User: The target is a helix-turn-helix domain-containing protein from Paenibacillaceae: MRYYTLSEVANKLTKASRNMLVTQERVWHWIEKEGLHAERVPDNIRVGTRPYLIAESDLISFLQEKGWNVDLIFPA

The starting antibody Fv, numbered sequentially along each chain, is: VH: QVQLQQSGAELARPGASVKLSCKATGYTDTFLEIQWVKQRPGQGMEWIGAILLGTGKTRYTQKFKGKATLTADKSSSTAFMQLRSLASEDSAVYYCARPNDPALLYNLDYWGQGTTLTVSS VL: QAVVTQESALTTSPGETVTLTCRSSTGAIATSDIVNWVQEKPDHLFTGLIGGTTNRVPGVPARFSGSLIGDKAALTITGAQTEDEAIYFCALYVDGTVVFGGGTKLTVL

Reply: All structures and effects on binding here are a model's predictions, untested by any assay.

User: What does light-chain tyrosine 93 to phenylalanine do?

Reply: The modelled interface improves, and this mutant becomes the reference. Either ring at this CDR-L3 position rests against target Lys66 and Gly67, so the hydroxyl appears dispensable. Heavy-chain Ala103 loses contact with target Ser17, and nothing in the contacts explains the gain.

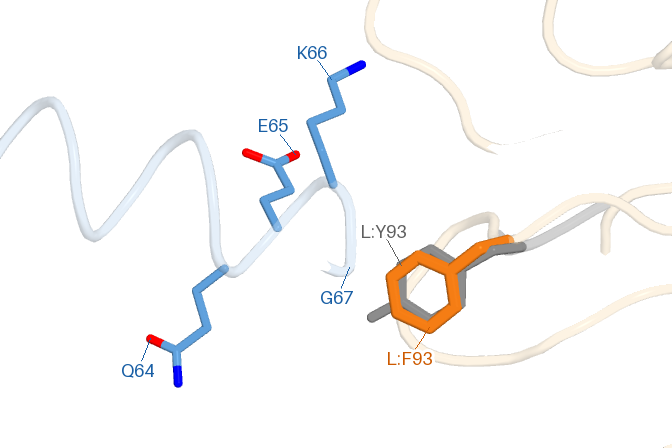
Light-chain tyrosine 93 (gray) to phenylalanine (orange), with target Gln64, Glu65, Lys66 and Gly67 in blue. Throughout, dashed lines are the polar contacts of just the one model drawn; some don't hold up in repeat predictions, and the text doesn't count them.

User: And heavy-chain phenylalanine 31 to tryptophan?

Reply: Predicted binding is about the same, so the reference stays. In CDR-H1, phenylalanine lies against target Asp71 and Leu72. The larger tryptophan keeps only Leu72, suggesting that touching Asp71 from here matters little.

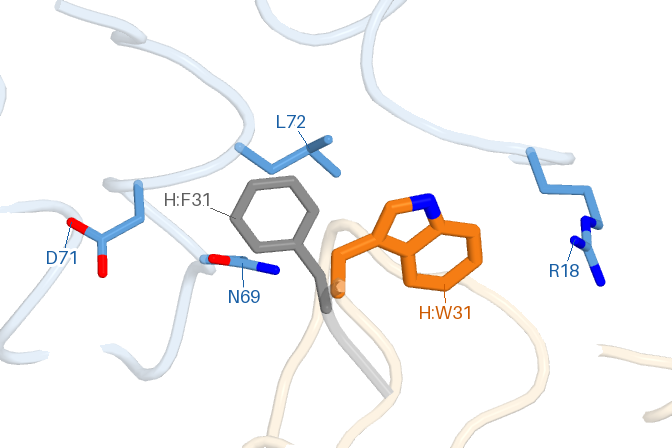
Heavy-chain phenylalanine 31 to tryptophan, with target Arg18, Asn69, Asp71 and Leu72.

User: What about heavy-chain tyrosine 27 to glutamate?

Reply: It is predicted to be harmless, but brings no gain and is not kept. This CDR-H1 tyrosine only grazes target Arg18, whereas glutamate forms a salt bridge with it. Meanwhile, target Ser17 regains contact with heavy-chain Ala103 but loses a hydrogen bond to heavy-chain Asp101, so the changes may cancel.

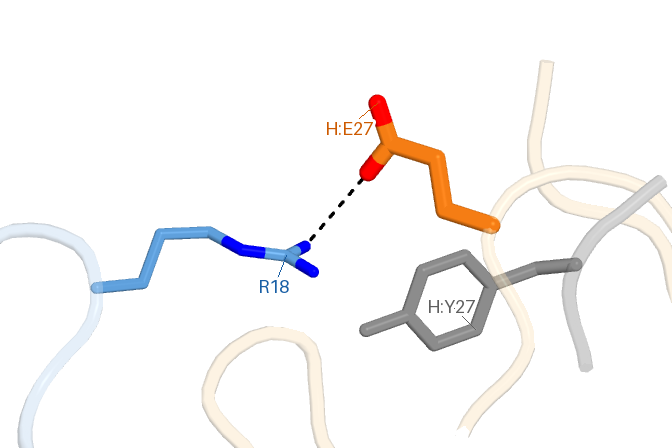
Heavy-chain tyrosine 27 to glutamate, with target Arg18.

User: How does light-chain serine 32 to lysine fare?

Reply: Predicted binding is far weaker. This CDR-L1 serine nestles against target Trp30, Phe62 and Lys66 and hydrogen-bonds to Glu34 and Lys66. Lysine manages only a backbone hydrogen bond to Lys66, and its loop neighbours lose contacts with target Trp30 and Glu34. A long, positive side chain probably fits poorly in this snug spot beside another lysine.

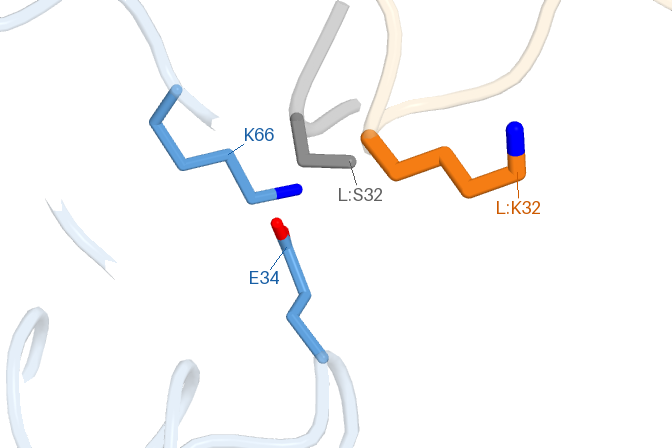
Light-chain serine 32 to lysine, with target Glu34 and Lys66 and the old binder overlaid on the new pose.

User: Take heavy-chain tyrosine 106 to asparagine together with light-chain alanine 30 to histidine.

Reply: The modelled interface deteriorates sharply. In CDR-H3, asparagine scarcely reaches target Gly67, which tyrosine covers. In CDR-L1, histidine keeps alanine's contact with target Glu34, but light-chain Thr31 loses its hydrogen bond to target Trp30. Either mutation could be responsible.

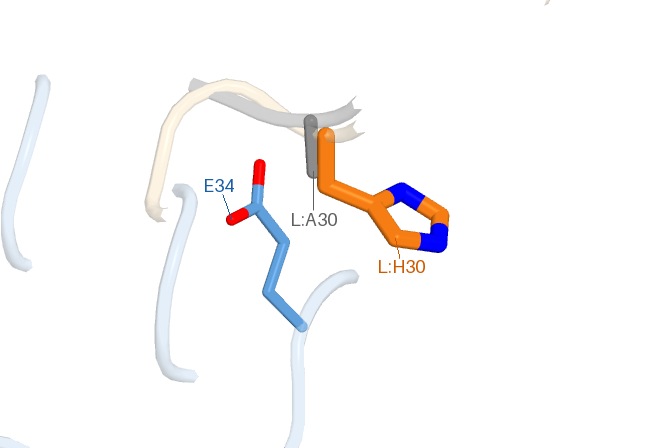
Light-chain alanine 30 to histidine, with target Glu34.

User: And heavy-chain tyrosine 106 to leucine, alone?

Reply: This is predicted to be harmful. Leucine also gives up most of the contact with target Gly67, although heavy-chain Leu105 now leans on that residue and heavy-chain Ala103 on target Ser17. A flat ring may cover glycine's exposed backbone better than either shorter replacement.

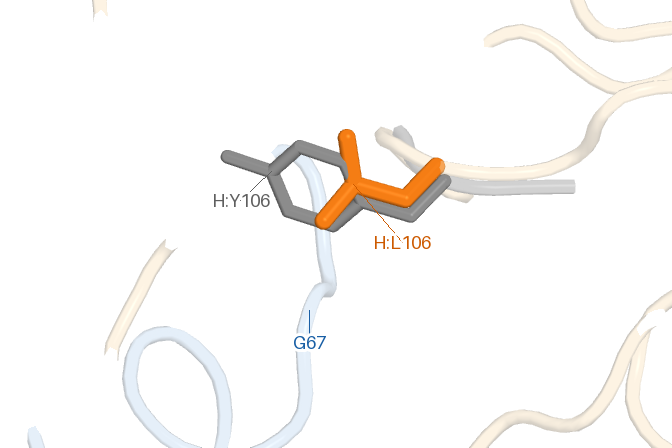
Heavy-chain tyrosine 106 to leucine, with target Gly67.

User: What happens with light-chain isoleucine 34 to leucine?

Reply: Predicted binding is much weaker. Isoleucine in CDR-L1 sits against target Gly67, while leucine merely brushes it and Lys66. Light-chain Ala30 and Thr31 also lose contacts with target Glu34, and Thr31 with Trp30. Moving the side chain's branch point seems to disturb how the loop sits.

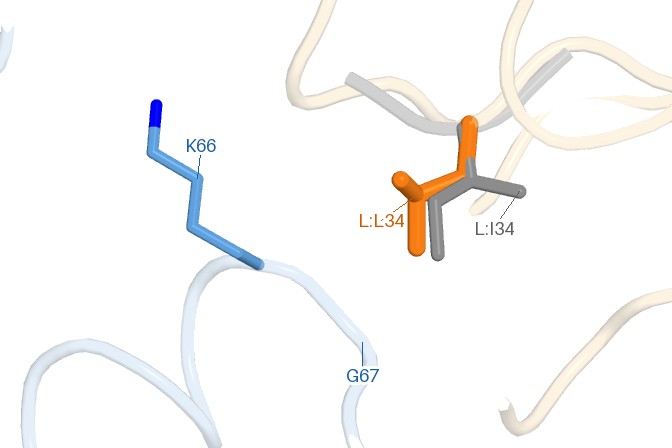
Light-chain isoleucine 34 to leucine, with target Lys66 and Gly67 and the old binder overlaid on the new pose.

User: Consider heavy-chain proline 102 to glycine plus heavy-chain alanine 103 to asparagine.

Reply: The modelled interface deteriorates. Both original CDR-H3 residues hydrogen-bond through their backbones to target Asn69, with proline touching Leu72 and alanine Ala16 and Trp68. In the mutant the pose shifts: glycine hardly engages, and asparagine turns to target Ser17 and Arg18. Heavy-chain Leu52 replaces heavy-chain Phe31 against target Asp71 and Leu72. Added flexibility, added bulk or both may unseat the loop.

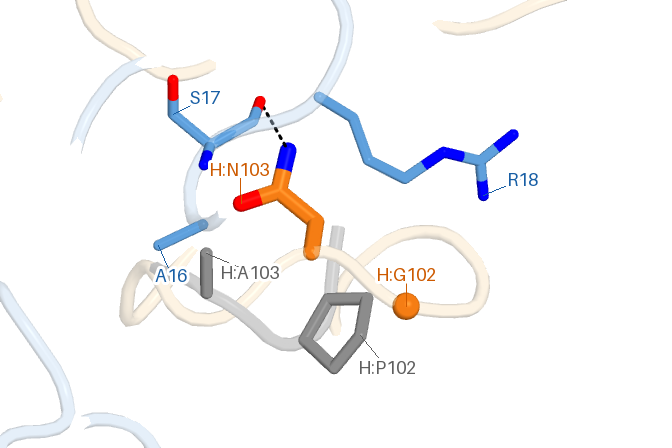
Heavy-chain proline 102 to glycine and alanine 103 to asparagine, with target Ala16, Ser17 and Arg18 and the old binder overlaid on the new pose.

User: What about heavy-chain aspartate 101 to tyrosine?

Reply: It is predicted to be very harmful. This CDR-H3 aspartate fits against target Ser17 and Arg18, hydrogen-bonding to the former and the latter's backbone. Tyrosine only skims Ser17. Heavy-chain Asn100 also loses its hydrogen bonds to Arg18, and heavy-chain Ala103 leaves target Trp68. This polar network probably needs a compact acceptor.

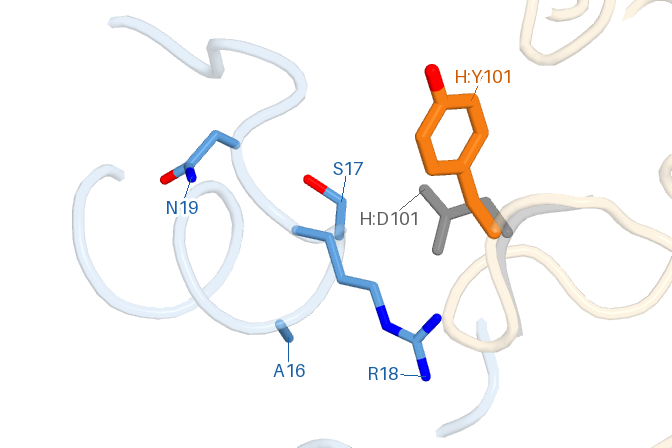
Heavy-chain aspartate 101 to tyrosine, with target Ala16, Ser17, Arg18 and Asn19.

User: And heavy-chain leucine 105 to valine?

Reply: Predicted binding becomes far weaker. At this CDR-H3 position, both residues form a backbone hydrogen bond with target Gly67 and touch Asn69, but the shorter valine misses Trp68. That hydrophobic contact looks important.

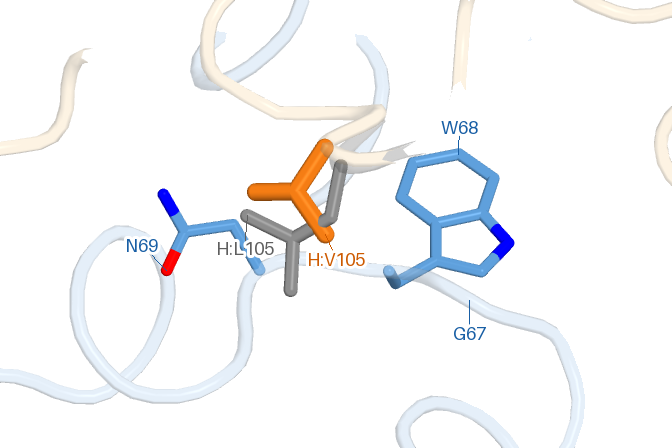
Heavy-chain leucine 105 to valine, with target Gly67, Trp68 and Asn69.

User: What if heavy-chain aspartate 101 to tyrosine comes with light-chain serine 32 to tryptophan?

Reply: The modelled interface deteriorates severely. The two small residues normally hydrogen-bond to separate target patches, Ser17 with Arg18 and Glu34 with Lys66. This mutant cannot be placed reliably on the target, so its contacts are unknown, though bulky rings could plausibly disrupt both patches.

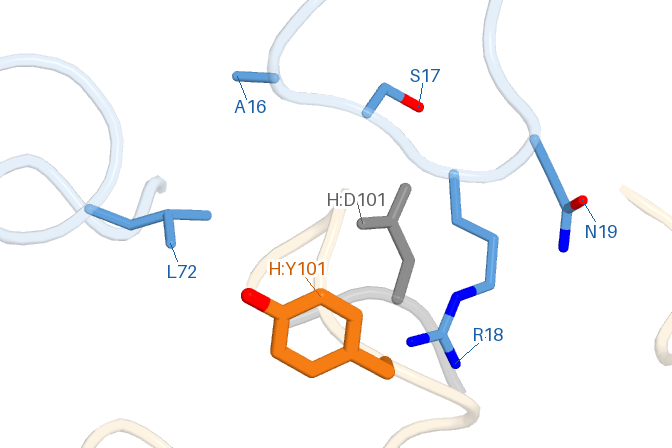
Heavy-chain aspartate 101 to tyrosine, overlaid on the reference pose, with target Ser17, Arg18 and nearby residues.

User: And light-chain serine 32 to tryptophan with light-chain asparagine 55 to leucine?

Reply: The pair is predicted to be strongly harmful. Tryptophan trades serine's hydrogen bonds for glancing contact with target Glu34 and Lys66, and its neighbours lose the same contacts as with lysine here. In CDR-L2, asparagine only grazes target Asn19 and Met20, and leucine only Met20. Crowding at position 32 is the likelier cause, but this mutant does not isolate it.

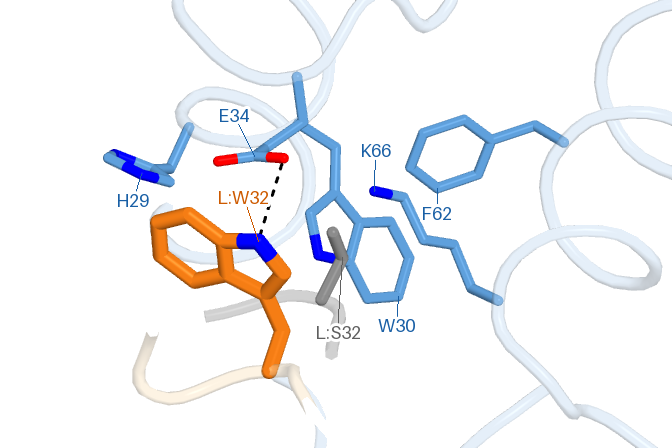
Light-chain serine 32 to tryptophan, with target Trp30, Glu34, Phe62 and Lys66.

User: How does light-chain threonine 31 to aspartate fare?

Reply: Predicted binding is stronger, making this the new reference. Aspartate keeps this CDR-L1 position's hydrogen bond to target Trp30 and backbone hydrogen bond to Glu34, and adds a salt bridge with Arg26. That apparently outweighs losing threonine's side-chain bond to Glu34 and placing two negative charges close together.

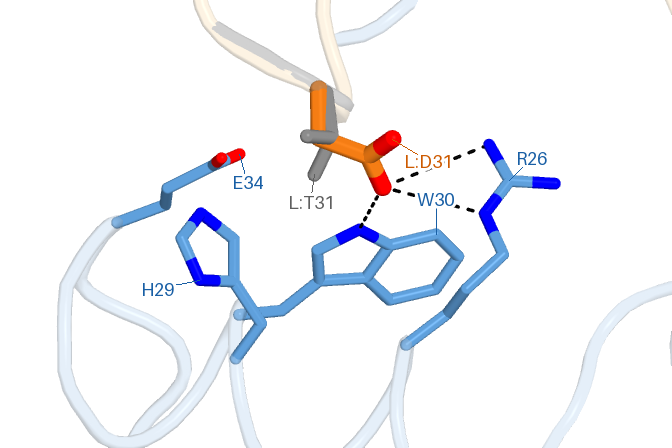
Light-chain threonine 31 to aspartate, with target Arg26, His29, Trp30 and Glu34.

User: What does heavy-chain leucine 105 to methionine do?

Reply: Predicted binding is essentially unchanged, and the reference keeps leucine. Methionine preserves the backbone bond to target Gly67 and the contacts with Trp68 and Asn69, while light-chain Phe93 picks up target Glu65. This supports the idea that reaching Trp68 matters.

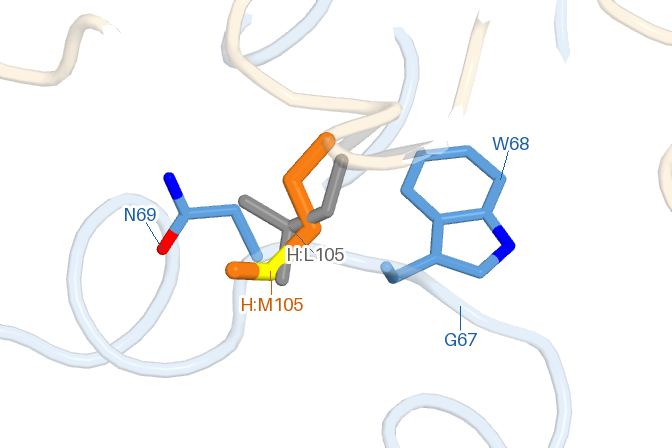
Heavy-chain leucine 105 to methionine, with target Gly67, Trp68 and Asn69.

User: Take heavy-chain phenylalanine 31 to leucine together with heavy-chain leucine 105 to proline.

Reply: The modelled interface improves, and both mutations enter the reference. Leu31 gives up phenylalanine's contacts with target Asp71 and Leu72 and finds no lasting partner. Pro105, lacking an amide hydrogen, loses the backbone bond to target Gly67 but still meets Trp68 and Asn69. The contacts do not explain the gain. Proline may stiffen CDR-H3 usefully, but neither mutation can be credited alone.

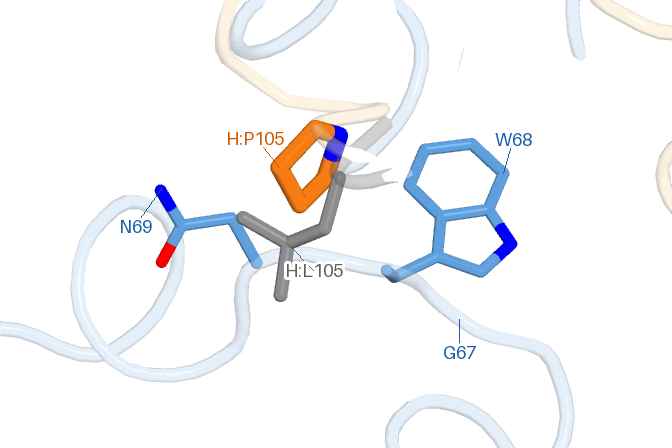
Heavy-chain leucine 105 to proline, with target Gly67, Trp68 and Asn69.

User: And light-chain aspartate 31 to glycine?

Reply: Predicted binding is much weaker, so aspartate stays. Glycine retains the backbone hydrogen bond to target Glu34 but loses the salt bridge with Arg26 and the hydrogen bond to Trp30. The backbone alone seems insufficient, and glycine may also loosen the loop.

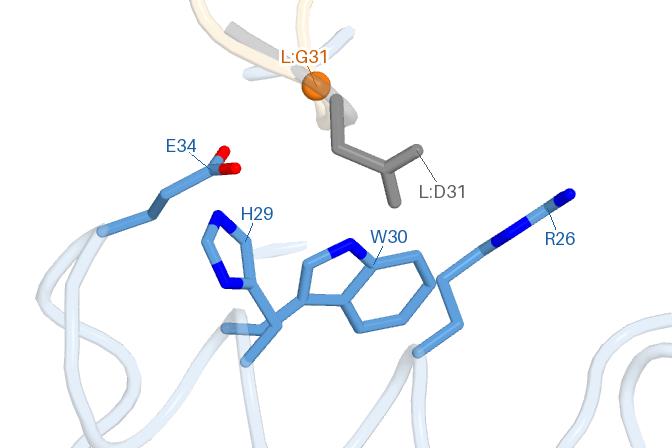
Light-chain aspartate 31 to glycine, with target Arg26, His29, Trp30 and Glu34.

User: Which design is best overall?

Reply: It combines light-chain tyrosine 93 to phenylalanine and threonine 31 to aspartate with heavy-chain phenylalanine 31 to leucine and leucine 105 to proline. Its interface is confidently modelled, and predicted binding is far stronger than at the start.

Its sequence is: VH: QVQLQQSGAELARPGASVKLSCKATGYTDTLLEIQWVKQRPGQGMEWIGAILLGTGKTRYTQKFKGKATLTADKSSSTAFMQLRSLASEDSAVYYCARPNDPALPYNLDYWGQGTTLTVSS VL: QAVVTQESALTTSPGETVTLTCRSSTGAIADSDIVNWVQEKPDHLFTGLIGGTTNRVPGVPARFSGSLIGDKAALTITGAQTEDEAIYFCALFVDGTVVFGGGTKLTVL

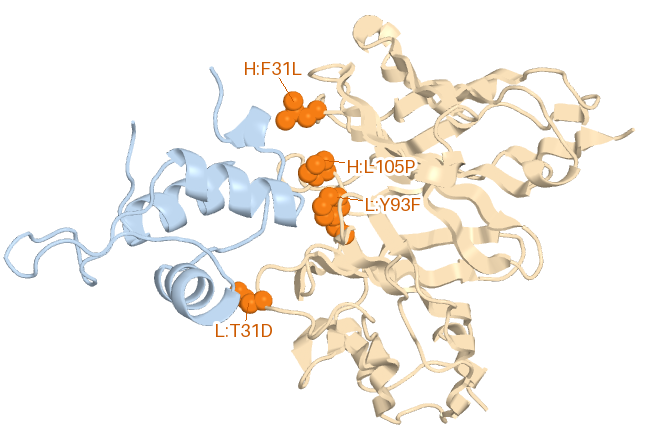
The final complex, with the target pale blue, the binder pale orange and the mutated side chains as orange spheres.

User: What does this target want from a binder?

Reply: The predictions favor an interface carried by CDR-L1 and CDR-H3. On the light chain, they favor a short polar residue at 31, preferably aspartate, facing target Arg26 and Trp30, and a small serine at 32 bonding to target Glu34 and Lys66. Isoleucine at 34 and phenylalanine at 93 suit the surface around target Gly67.

On the heavy chain, they favor Asn100 and a compact Asp101 at target Arg18, Pro102 and Ala103 along target Asn69, and a ring at 106 over target Gly67. Position 105 does best with a nonpolar side chain that reaches target Trp68, as leucine, methionine and proline do. Heavy-chain positions 27 and 31 appear more tolerant.

The predictions argue against bulk at light-chain 32 or heavy-chain 101, glycine at light-chain 31, and even the conservative-looking leucine at light-chain 34 or valine at heavy-chain 105.